Side-chain changes in a minibinder modelled against a Corynebacterium glutathione S-transferase

The starting design is a 94-residue minibinder with no well-defined place on its target: the model cannot settle on how it sits. The target is a glutathione S-transferase from Corynebacterium, possibly just one domain of it. All structures and binding effects here are computed, and none is an experimental finding.

Target sequence: MTIYHIARVPDWTDAQREGEYRVSTSGMSLDEVGYIHASTAAQVVPTAERFYQDETVPLCVLAIDESAVQHSGTEIREESGDDGQWYPHIYGPLDPEWVITVHPGEFGTDGRFVW

Starting binder: RRREALEERLARRDNPSVRRVIRALGARGGRFSAADVDAFLLRAIRRASDEELDVRLERAERFLERGEGRRKRAALFLLSHPPPRSALERRRRV

The predicted pose of the binder on its target:
């Protein structure tokens, strides 16, 4: 199954160079949050519009191979947000090799997120 | 009214972070309106246990002390989503 993470392009670029991605929602680090926040495909747009509207750097959406994460021994938990929906949370750093596709993502002039 | 109900529940926890978080999120000139912040917090707090709420508030306070708009969005995320189990366990040991 594929899960998705909204990333700041500079953070993703650094991670590919360094071999490890340790960023969670809105630029907070994995250590600050305790997990990397991810979502289903349907949850990407609402998440971006709620927490990323004011980002000044380019964004992308990482399509992550859930099986690859779990086979590494990294725990994924589905946990409930304040909207009553369940979100996959990755309890450890992300290996860039677990990312299947990197989608460009951006806010249009109307404030809606397209990816 | 919603703010009064929220403050009453949070005062029972005797947690000094409560006033700091509410003040910082409700400050004029922030990117979010006070009404939007109140609705968001009330919804988030209604779904959390008292122990989980203490953890969320304490973690969010760190980001709000700087007063930057990005920090407010980060704090709202921490308030709206569960803390990791390790944070709850760490607090229980104190």
């Amino acid at each position: 199954m594929t899960i998705y993470h909204i990333a700041r392009v500079p953070d993703w670029t650094d991670a590919q160079r360094e071999g490890e991605y340790r960023v969670s929602t809105s630029g907070m680090s994995l250590d600050e949050v305790g997990y990397i926040h991810a979502s289903t495909a349907a949850q990407v747009v609402p998440t971006a519009e709620r927490f990323y509207q004011d980002e000044t750097v380019p964004l992308c959406v990482l399509a992550i191979d859930e099986s690859a994460v779990q086979h590494s021994g990294t725990e994924i938990r589905e946990e409930s947000g304040d909207d009553g929906q369940w979100y996959p949370h990755i309890y450890g750093p992300l290996d860039p090799e677990w990312v299947i596709t990197v989608h460009p993502g951006e806010f249009g002039t109307d404030g809606r997120f397209v990816w | 009214r919603r703010r009064e109900a929220l403050e009453e529940r949070l005062a029972r926890r005797d947690n000094p972070s409560v006033r700091r978080v509410i003040r910082a999120l409700g400050a004029r000139g922030g990117r979010f309106s006070a009404a939007d912040v109140d609705a968001f917090l009330l919804r988030a707090i209604r779904r959390a246990s008292d122990e989980e709420l203490d953890v969320r508030l304490e973690r969010a306070e760190r980001f709000l002390e700087r007063g930057e708009g990005r920090r407010k969005r980060a704090a709202l995320f921490l308030l709206s989503h569960p803390p990791p189990r390790s944070a709850l366990e760490r607090r229980r040991r104190v």

Mutations are always in the binder, and target residues are marked as such.

The first mutant has serine in place of Phe63, in helix 4, where no contacts can be assigned without a pose. It outperforms the start in silico and becomes the current lead. The binder now has a defined position, yet Ser63 makes no lasting contact with the target, so the benefit is probably indirect.

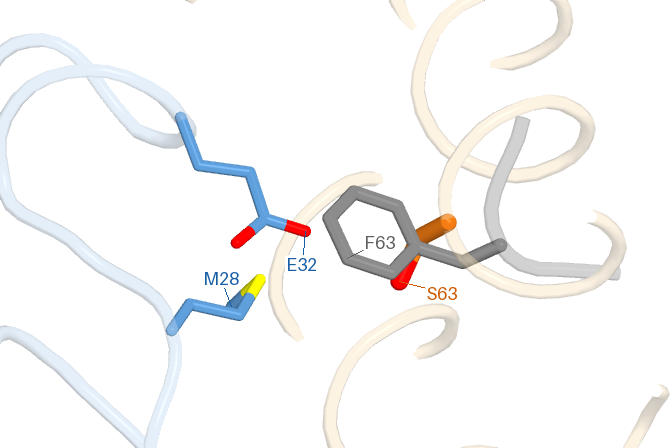
Serine in place of Phe63 near target Met28 and Glu32, with the old side chain gray, the new one orange and target residues blue. Each close-up shows one of several predicted models, with close polar atoms joined by dashes; a bond that most other predictions lack is treated as absent in the text.

Next come phenylalanine in place of Ala44, isoleucine in place of Arg59 and arginine in place of Leu78. Ala44 grazes target Asp82, Arg59 hydrogen-bonds to the backbone of target Val33, and Leu78 rests on target Met28. The predicted effect is strongly negative, and the pose becomes uncertain. Isoleucine cannot donate that hydrogen bond and arginine brings charge to a greasy contact, so either could be responsible, as could the added bulk at 44.

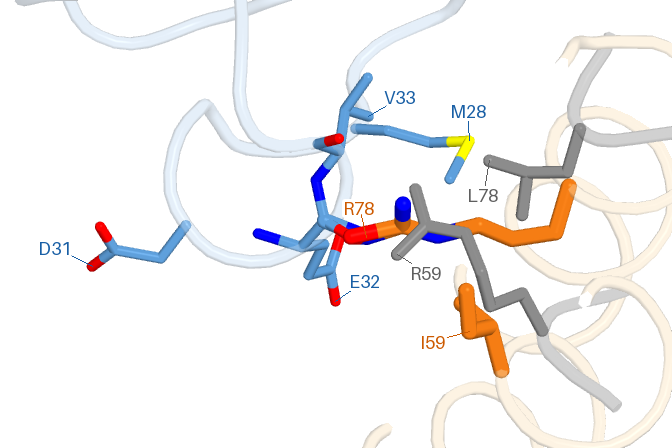
Arginine in place of Leu78 and isoleucine in place of Arg59, with target Met28, Asp31, Glu32 and Val33.

Another mutant carries glutamate in place of Arg31, isoleucine in place of Leu76, glutamine in place of Phe77 and glycine in place of Ser80. Arg31 meets target Gln53 and Asp54, Leu76 brushes target Phe51, and Ser80 lies against target Asp82, backbone bonded to backbone. Phe77 nestles among target Thr25, Met28, Tyr35, His37 and Phe51. The calculation heavily disfavors the set and finds no reliable placement. Losing the ring from that largely hydrophobic site is my first suspect, though glutamate near an aspartate and glycine in a helix could also hurt.

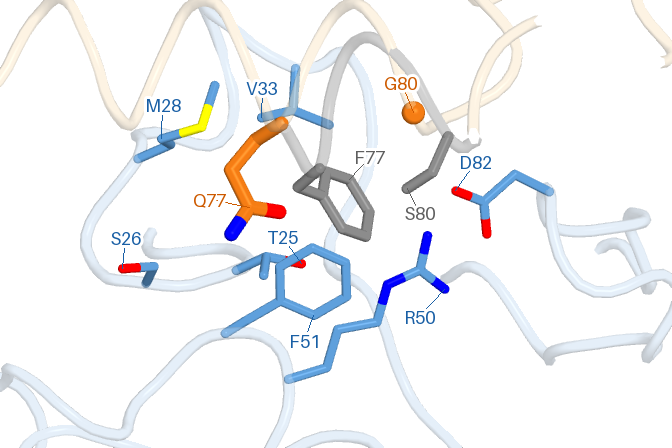
Glutamine in place of Phe77 and glycine in place of Ser80, with target residues including Thr25, Met28, Phe51 and Asp82.

Lysine in place of Arg47 alters a helix 3 residue that leans on target Asp82 and hydrogen-bonds to its backbone. This is predicted to be neutral, and the lead stays. Lys47 has no persistent contact, which suggests that the arginine's interactions contribute little here.

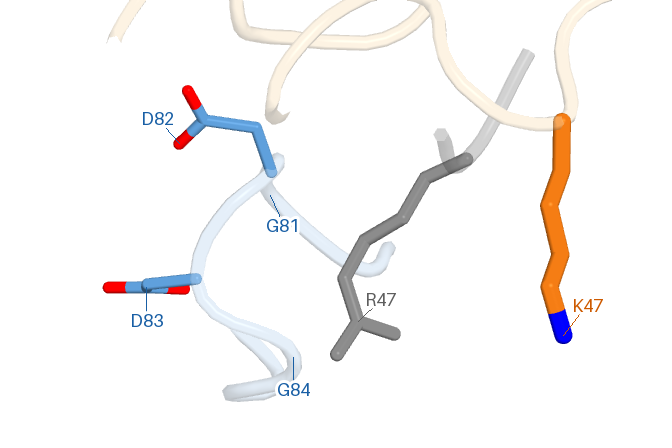
Lysine in place of Arg47 beside target Gly81, Asp82, Asp83 and Gly84.

Now we have valine in place of Phe40, proline in place of Lys72 and phenylalanine in place of His81. Phe40 lies against target Arg50, Lys72 has no regular partner, and His81 sits among target His37, Phe51, Gly81 and Tyr87. The mutant is more likely to bind, by the model, and all three mutations are carried forward. Phe81 keeps the same neighbors, while Val40 skims target Arg50 and Asp82 and Pro72 skims target Asp54. Binder Arg71 gains a hydrogen bond to the backbone of target Gly27, and Pro82 leaves target His89. A less polar ring plausibly suits the aromatic surroundings of 81, but its share of the gain is unknown.

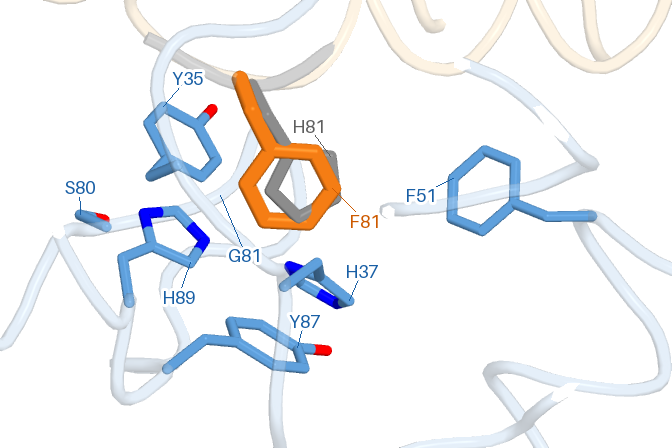
Phenylalanine in place of His81, with target residues including His37, Phe51, Gly81 and Tyr87.

The following mutant has valine in place of Ala74, asparagine in place of Leu76 and leucine in place of Arg85. Ala74 touches target Met28, Leu76 covers target Phe51, and Arg85 is close to a like charge, target Arg77. It underperforms badly in silico, with no trustworthy pose. Any relief of repulsion is apparently outweighed, perhaps because valine and asparagine are both poorer formers of helix 5 and asparagine offers little nonpolar surface.

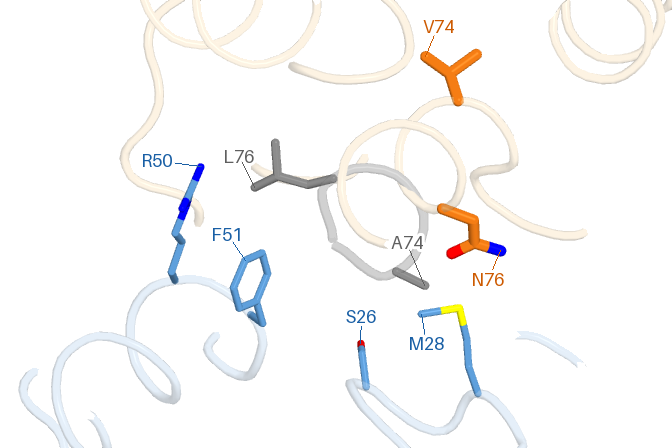
Asparagine in place of Leu76 and valine in place of Ala74, laid onto the earlier design's pose beside target Ser26, Met28, Arg50 and Phe51.

Then come arginine in place of Ser17, threonine in place of Gly67 and alanine in place of Ser80. Only Ser80 engages the target, hydrogen-bonding to target Arg50 as well as meeting target Asp82. The combination is predicted to be beneficial and becomes the current lead. Ala80 gives up the first bond but keeps its packing and backbone bond with target Asp82, while Arg17 and Thr67 remain unengaged. Binder Arg71 trades target Gly27 and Glu32 for the backbone of target Ser26 and a salt bridge with target Glu55, although this brings it near target Arg8. That rearrangement may help, as may alanine's preference for helices.

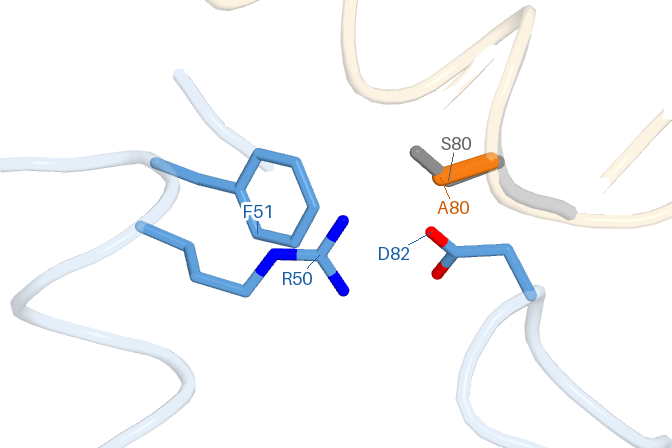
Alanine in place of Ser80, with target Arg50, Phe51 and Asp82.

Isoleucine in place of Phe81 is paired with valine in place of Pro82. Phe81 occupies its aromatic site, and Pro82 touches target Glu79 and makes a backbone hydrogen bond to target Tyr35. By the model, this mutant is far less likely to bind, and its position is unresolved. The loop probably depends on the flat ring, the proline's rigidity, or both.

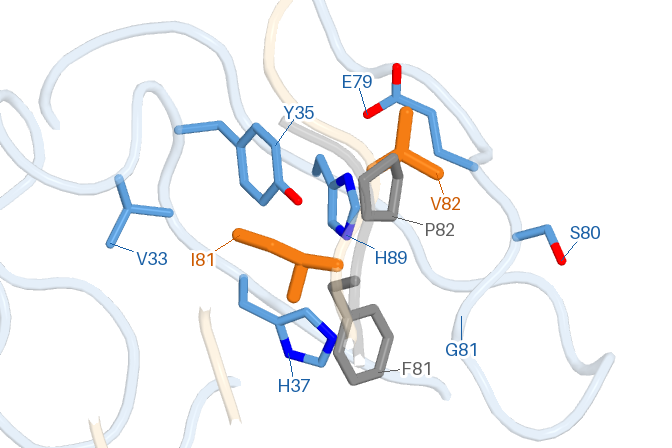
Isoleucine in place of Phe81 and valine in place of Pro82, with target residues including Tyr35, His37, Glu79 and Gly81.

Valine in place of Phe32 and glutamate in place of Asp36 change residues with no stable hold on the target. The calculation favors the pair, and both are kept. Glu36 just reaches target Arg50, Val32 makes no regular contact, and binder Arg73 stops packing against target Asp54. A longer acid near an arginine makes sense, but so light a touch hardly explains the gain.

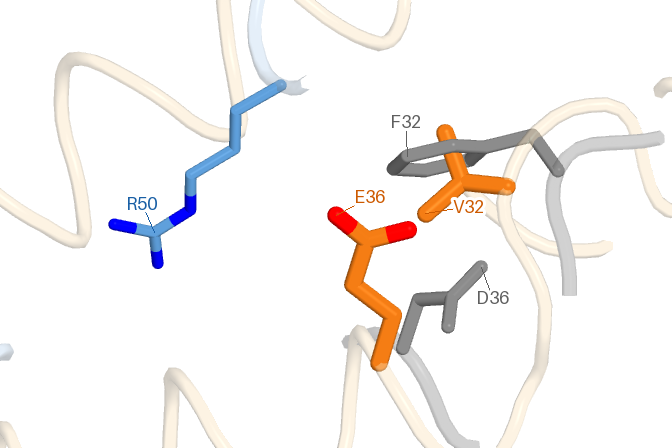
Glutamate in place of Asp36 and valine in place of Phe32, with target Arg50.

The next mutant has alanine in place of Gly26, phenylalanine in place of both Val40 and Leu76, and histidine in place of Phe81. Gly26 has no target partner, Val40 skims target Arg50 and Asp82, Leu76 covers target Phe51, and Phe81 sits in its aromatic site. The set is predicted to be strongly deleterious. Ala26 stays unengaged, Phe40 rests on target Asp82 and Phe76 on target Phe51, and His81 falls short of target Tyr87. New packing by binder Arg73 and Pro82 does not compensate. The changes at 40 and 81 undo part of an earlier gain, a likely explanation, though extra bulk at 76 may contribute.

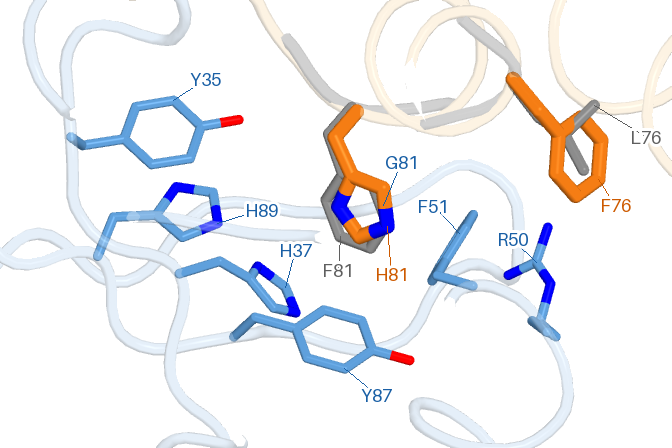
Histidine in place of Phe81 and phenylalanine in place of Leu76, with target residues including His37, Arg50, Phe51 and Tyr87.

Leucine in place of Phe77 and methionine in place of Phe81 exchange the rings that flank target His37 and Phe51 for other hydrophobic side chains. The mutant underperforms by a wide margin in silico. Met81 retains the ring's neighbors, but Leu77 reaches only target Thr25 and Phe51, losing Met28, Tyr35 and His37. Hydrophobicity alone seems insufficient, and size and shape probably matter too.

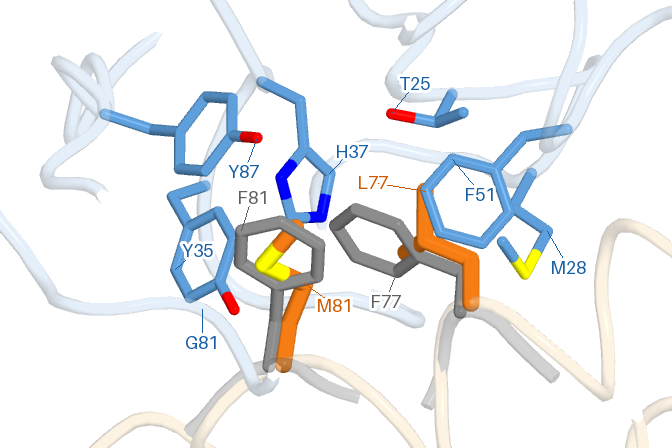
Methionine in place of Phe81 and leucine in place of Phe77, with target Thr25, Met28, Tyr35, His37, Phe51, Gly81 and Tyr87.

Now take glycine in place of Arg31, valine in place of Ala44, alanine in place of Arg91 and glutamine in place of Val94. Arg31 forms a salt bridge with target Asp54, and the others have no consistent contact in the current lead. The predicted effect is positive, and this becomes the new lead. Val44 grazes target Asp82, while the other new residues stay unengaged. Binder Val40 now packs against that aspartate, and Arg71 adds a hydrogen bond to target Ser26. Salt bridges to target Asp54 vanish from both 31 and binder Arg73, so they appear dispensable, and the snugger fit of helix 3 may count for more.

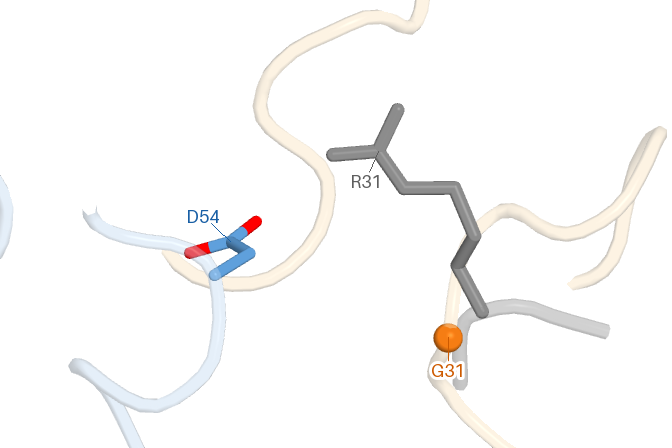
Glycine in place of Arg31, with target Asp54.

Serine in place of Asn15, glycine in place of Ala27 and glutamate in place of Ser86 all affect residues without lasting target contacts. The calculation has no real preference, so they are not adopted. The replacements make no such contacts either, which probably explains the indifference.

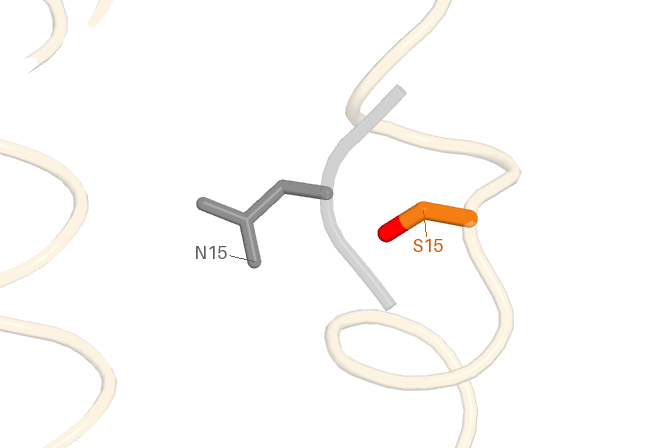
Serine in place of Asn15, with the old binder laid onto the new pose and no target residue near enough to draw.

Isoleucine in place of Asp38 removes a charge from helix 3, at a position with no target partner. It is predicted to be neutral and is left behind. Ile38 finds no partner either, so the interface seems insensitive to this swap.

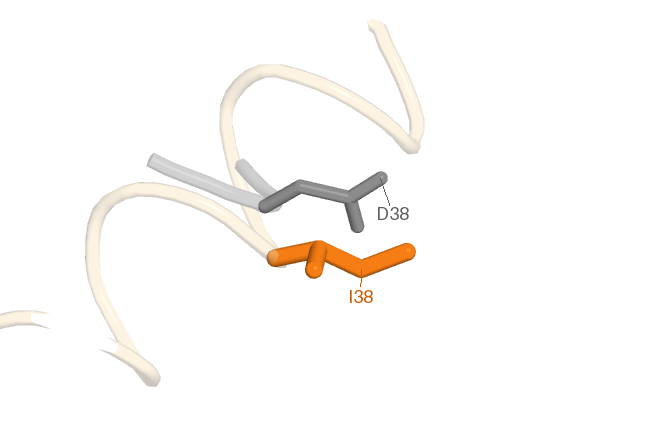
Isoleucine in place of Asp38, with no target residue close enough to show.

A further mutant has proline in place of Ala74, glutamine in place of Ala80 and glycine in place of Ser86. The alanines touch target Met28 and Asp82 respectively, while Ser86 is free of the target. This one is less likely to bind, by the model. Yet Pro74 adds target Ser26, Gln80 adds target Phe51 and a hydrogen bond to target Arg50, and binder Arg85 gains partners, including a salt bridge with target Glu75. Meanwhile binder Val40 loses its packing on target Asp82, and Arg43 its bond to that residue's backbone. The longer glutamine may nudge helix 3 aside, or proline and glycine may unsettle their helices.

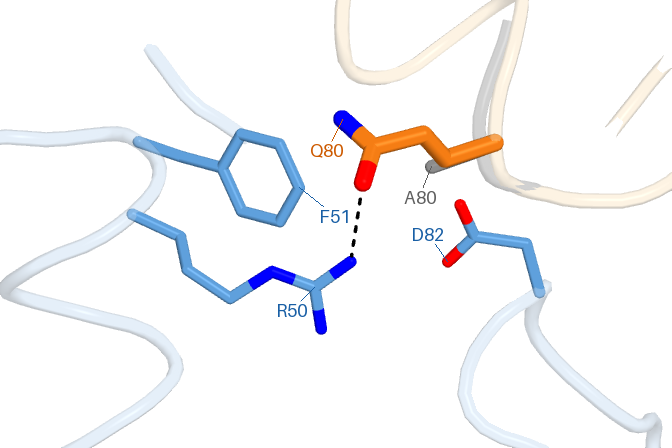
Glutamine in place of Ala80, with target Arg50, Phe51 and Asp82.

Next are lysine in place of Arg66, glutamate in place of Phe77 and aspartate in place of Phe81. Arg66 forms a salt bridge with target Glu32, and the rings occupy their adjoining sites. The predicted effect is sharply negative. Lys66 preserves the bridge, but Glu77 keeps only target Thr25, now with a hydrogen bond, and Phe51. Asp81 merely brushes target Tyr35, His37 and Gly81. Lost ring packing and the cost of putting acids against a largely nonpolar surface are the likely causes.

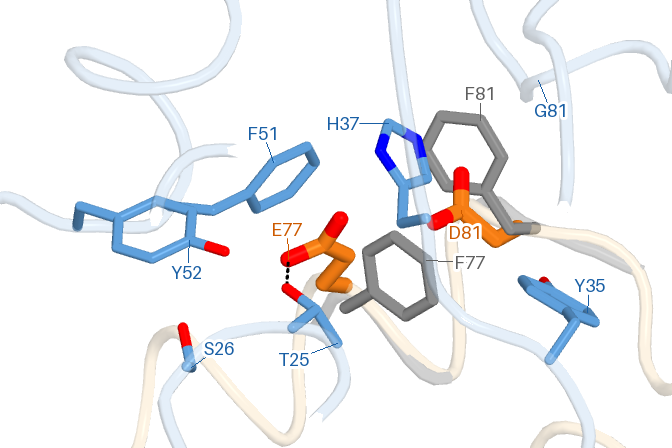
Glutamate in place of Phe77 and aspartate in place of Phe81, with target residues including Thr25, Tyr35, His37 and Phe51.

Serine in place of Asn15 and glycine in place of Ala27, both loop positions without target partners, return as a pair. The predicted effect is negligible, and the lead is unchanged. Neither engages the target, and comparison with the earlier trio suggests that glutamate at 86 matters little too.

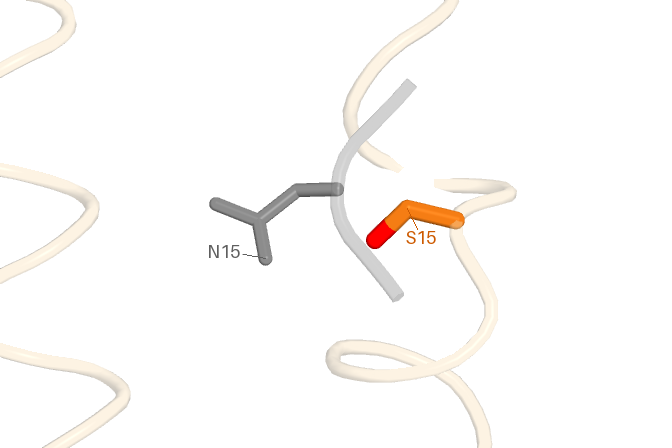
Serine in place of Asn15, with no target residue within drawing range.

Alanine in place of Gly26 is tried alone, at a helix 2 position that does not engage the target. It performs about as well as the current lead in silico and is not kept. Ala26 gains no contact, so it probably did not cause the large drop in the earlier mutant containing it.

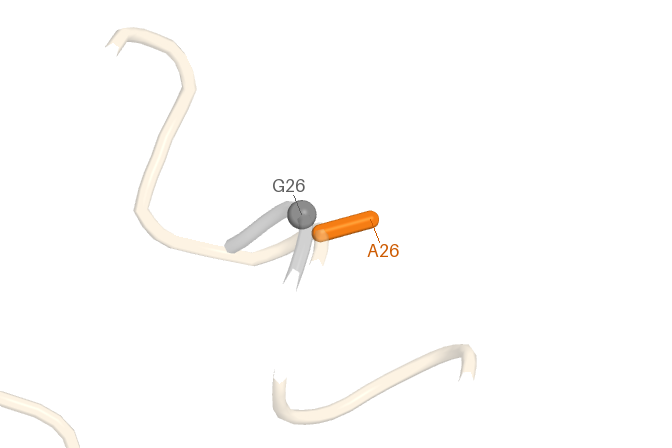
Alanine in place of Gly26, with no target residue close enough to draw.

The best design overall carries Arg17, Gly31, Val32, Glu36, Val40, Val44, Ser63, Thr67, Pro72, Ala80, Phe81, Ala91 and Gln94. It far outperforms the start in silico and has a confidently modelled interface.

Final binder: RRREALEERLARRDNPRVRRVIRALGARGGGVSAAEVDAVLLRVIRRASDEELDVRLERAERSLERTEGRRPRAALFLLAFPPPRSALERARRQ

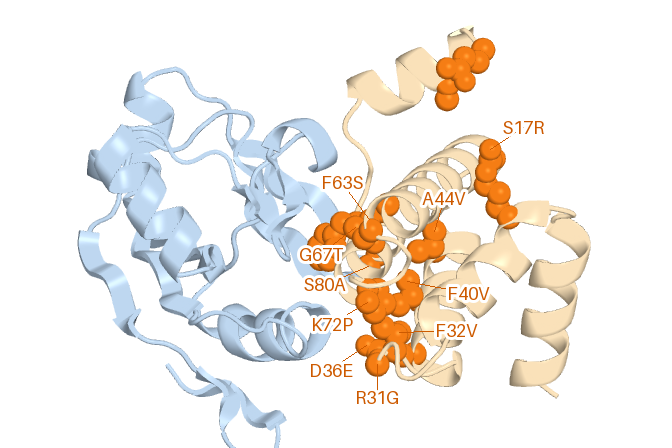
The whole final complex, with the target pale blue, the binder pale orange and side chains that differ from the start as orange spheres.

Against this target, the predictions favor a hydrophobic core built on helix 5 and the following loop. Binder Phe77 and Phe81 carry it, covering the target surface around Met28, Tyr35, His37, Phe51 and Tyr87. Around them belong a small alanine at 74 and leucine at 78 against target Met28, leucine at 76 against target Phe51, and proline at 82. Binder Ala80, Val40 and Arg43 close in on target Asp82. At the rim, basic side chains at 66 and 71 pair with target Glu32 and Glu55, and binder Arg59 bonds to the backbone of target Val33.

The predictions argue against polar, charged or aliphatic replacements for the two rings, against disturbing their neighbors, and against adding contacts at the expense of the fit around target Asp82. Those mutations came in groups, so the case is firmer for the region than for any one residue. Binder positions 15, 26, 27, 38 and 47 tolerate the changes tried, and the modelled benefit of serine at 63 shows that a residue without a lasting target contact can still matter.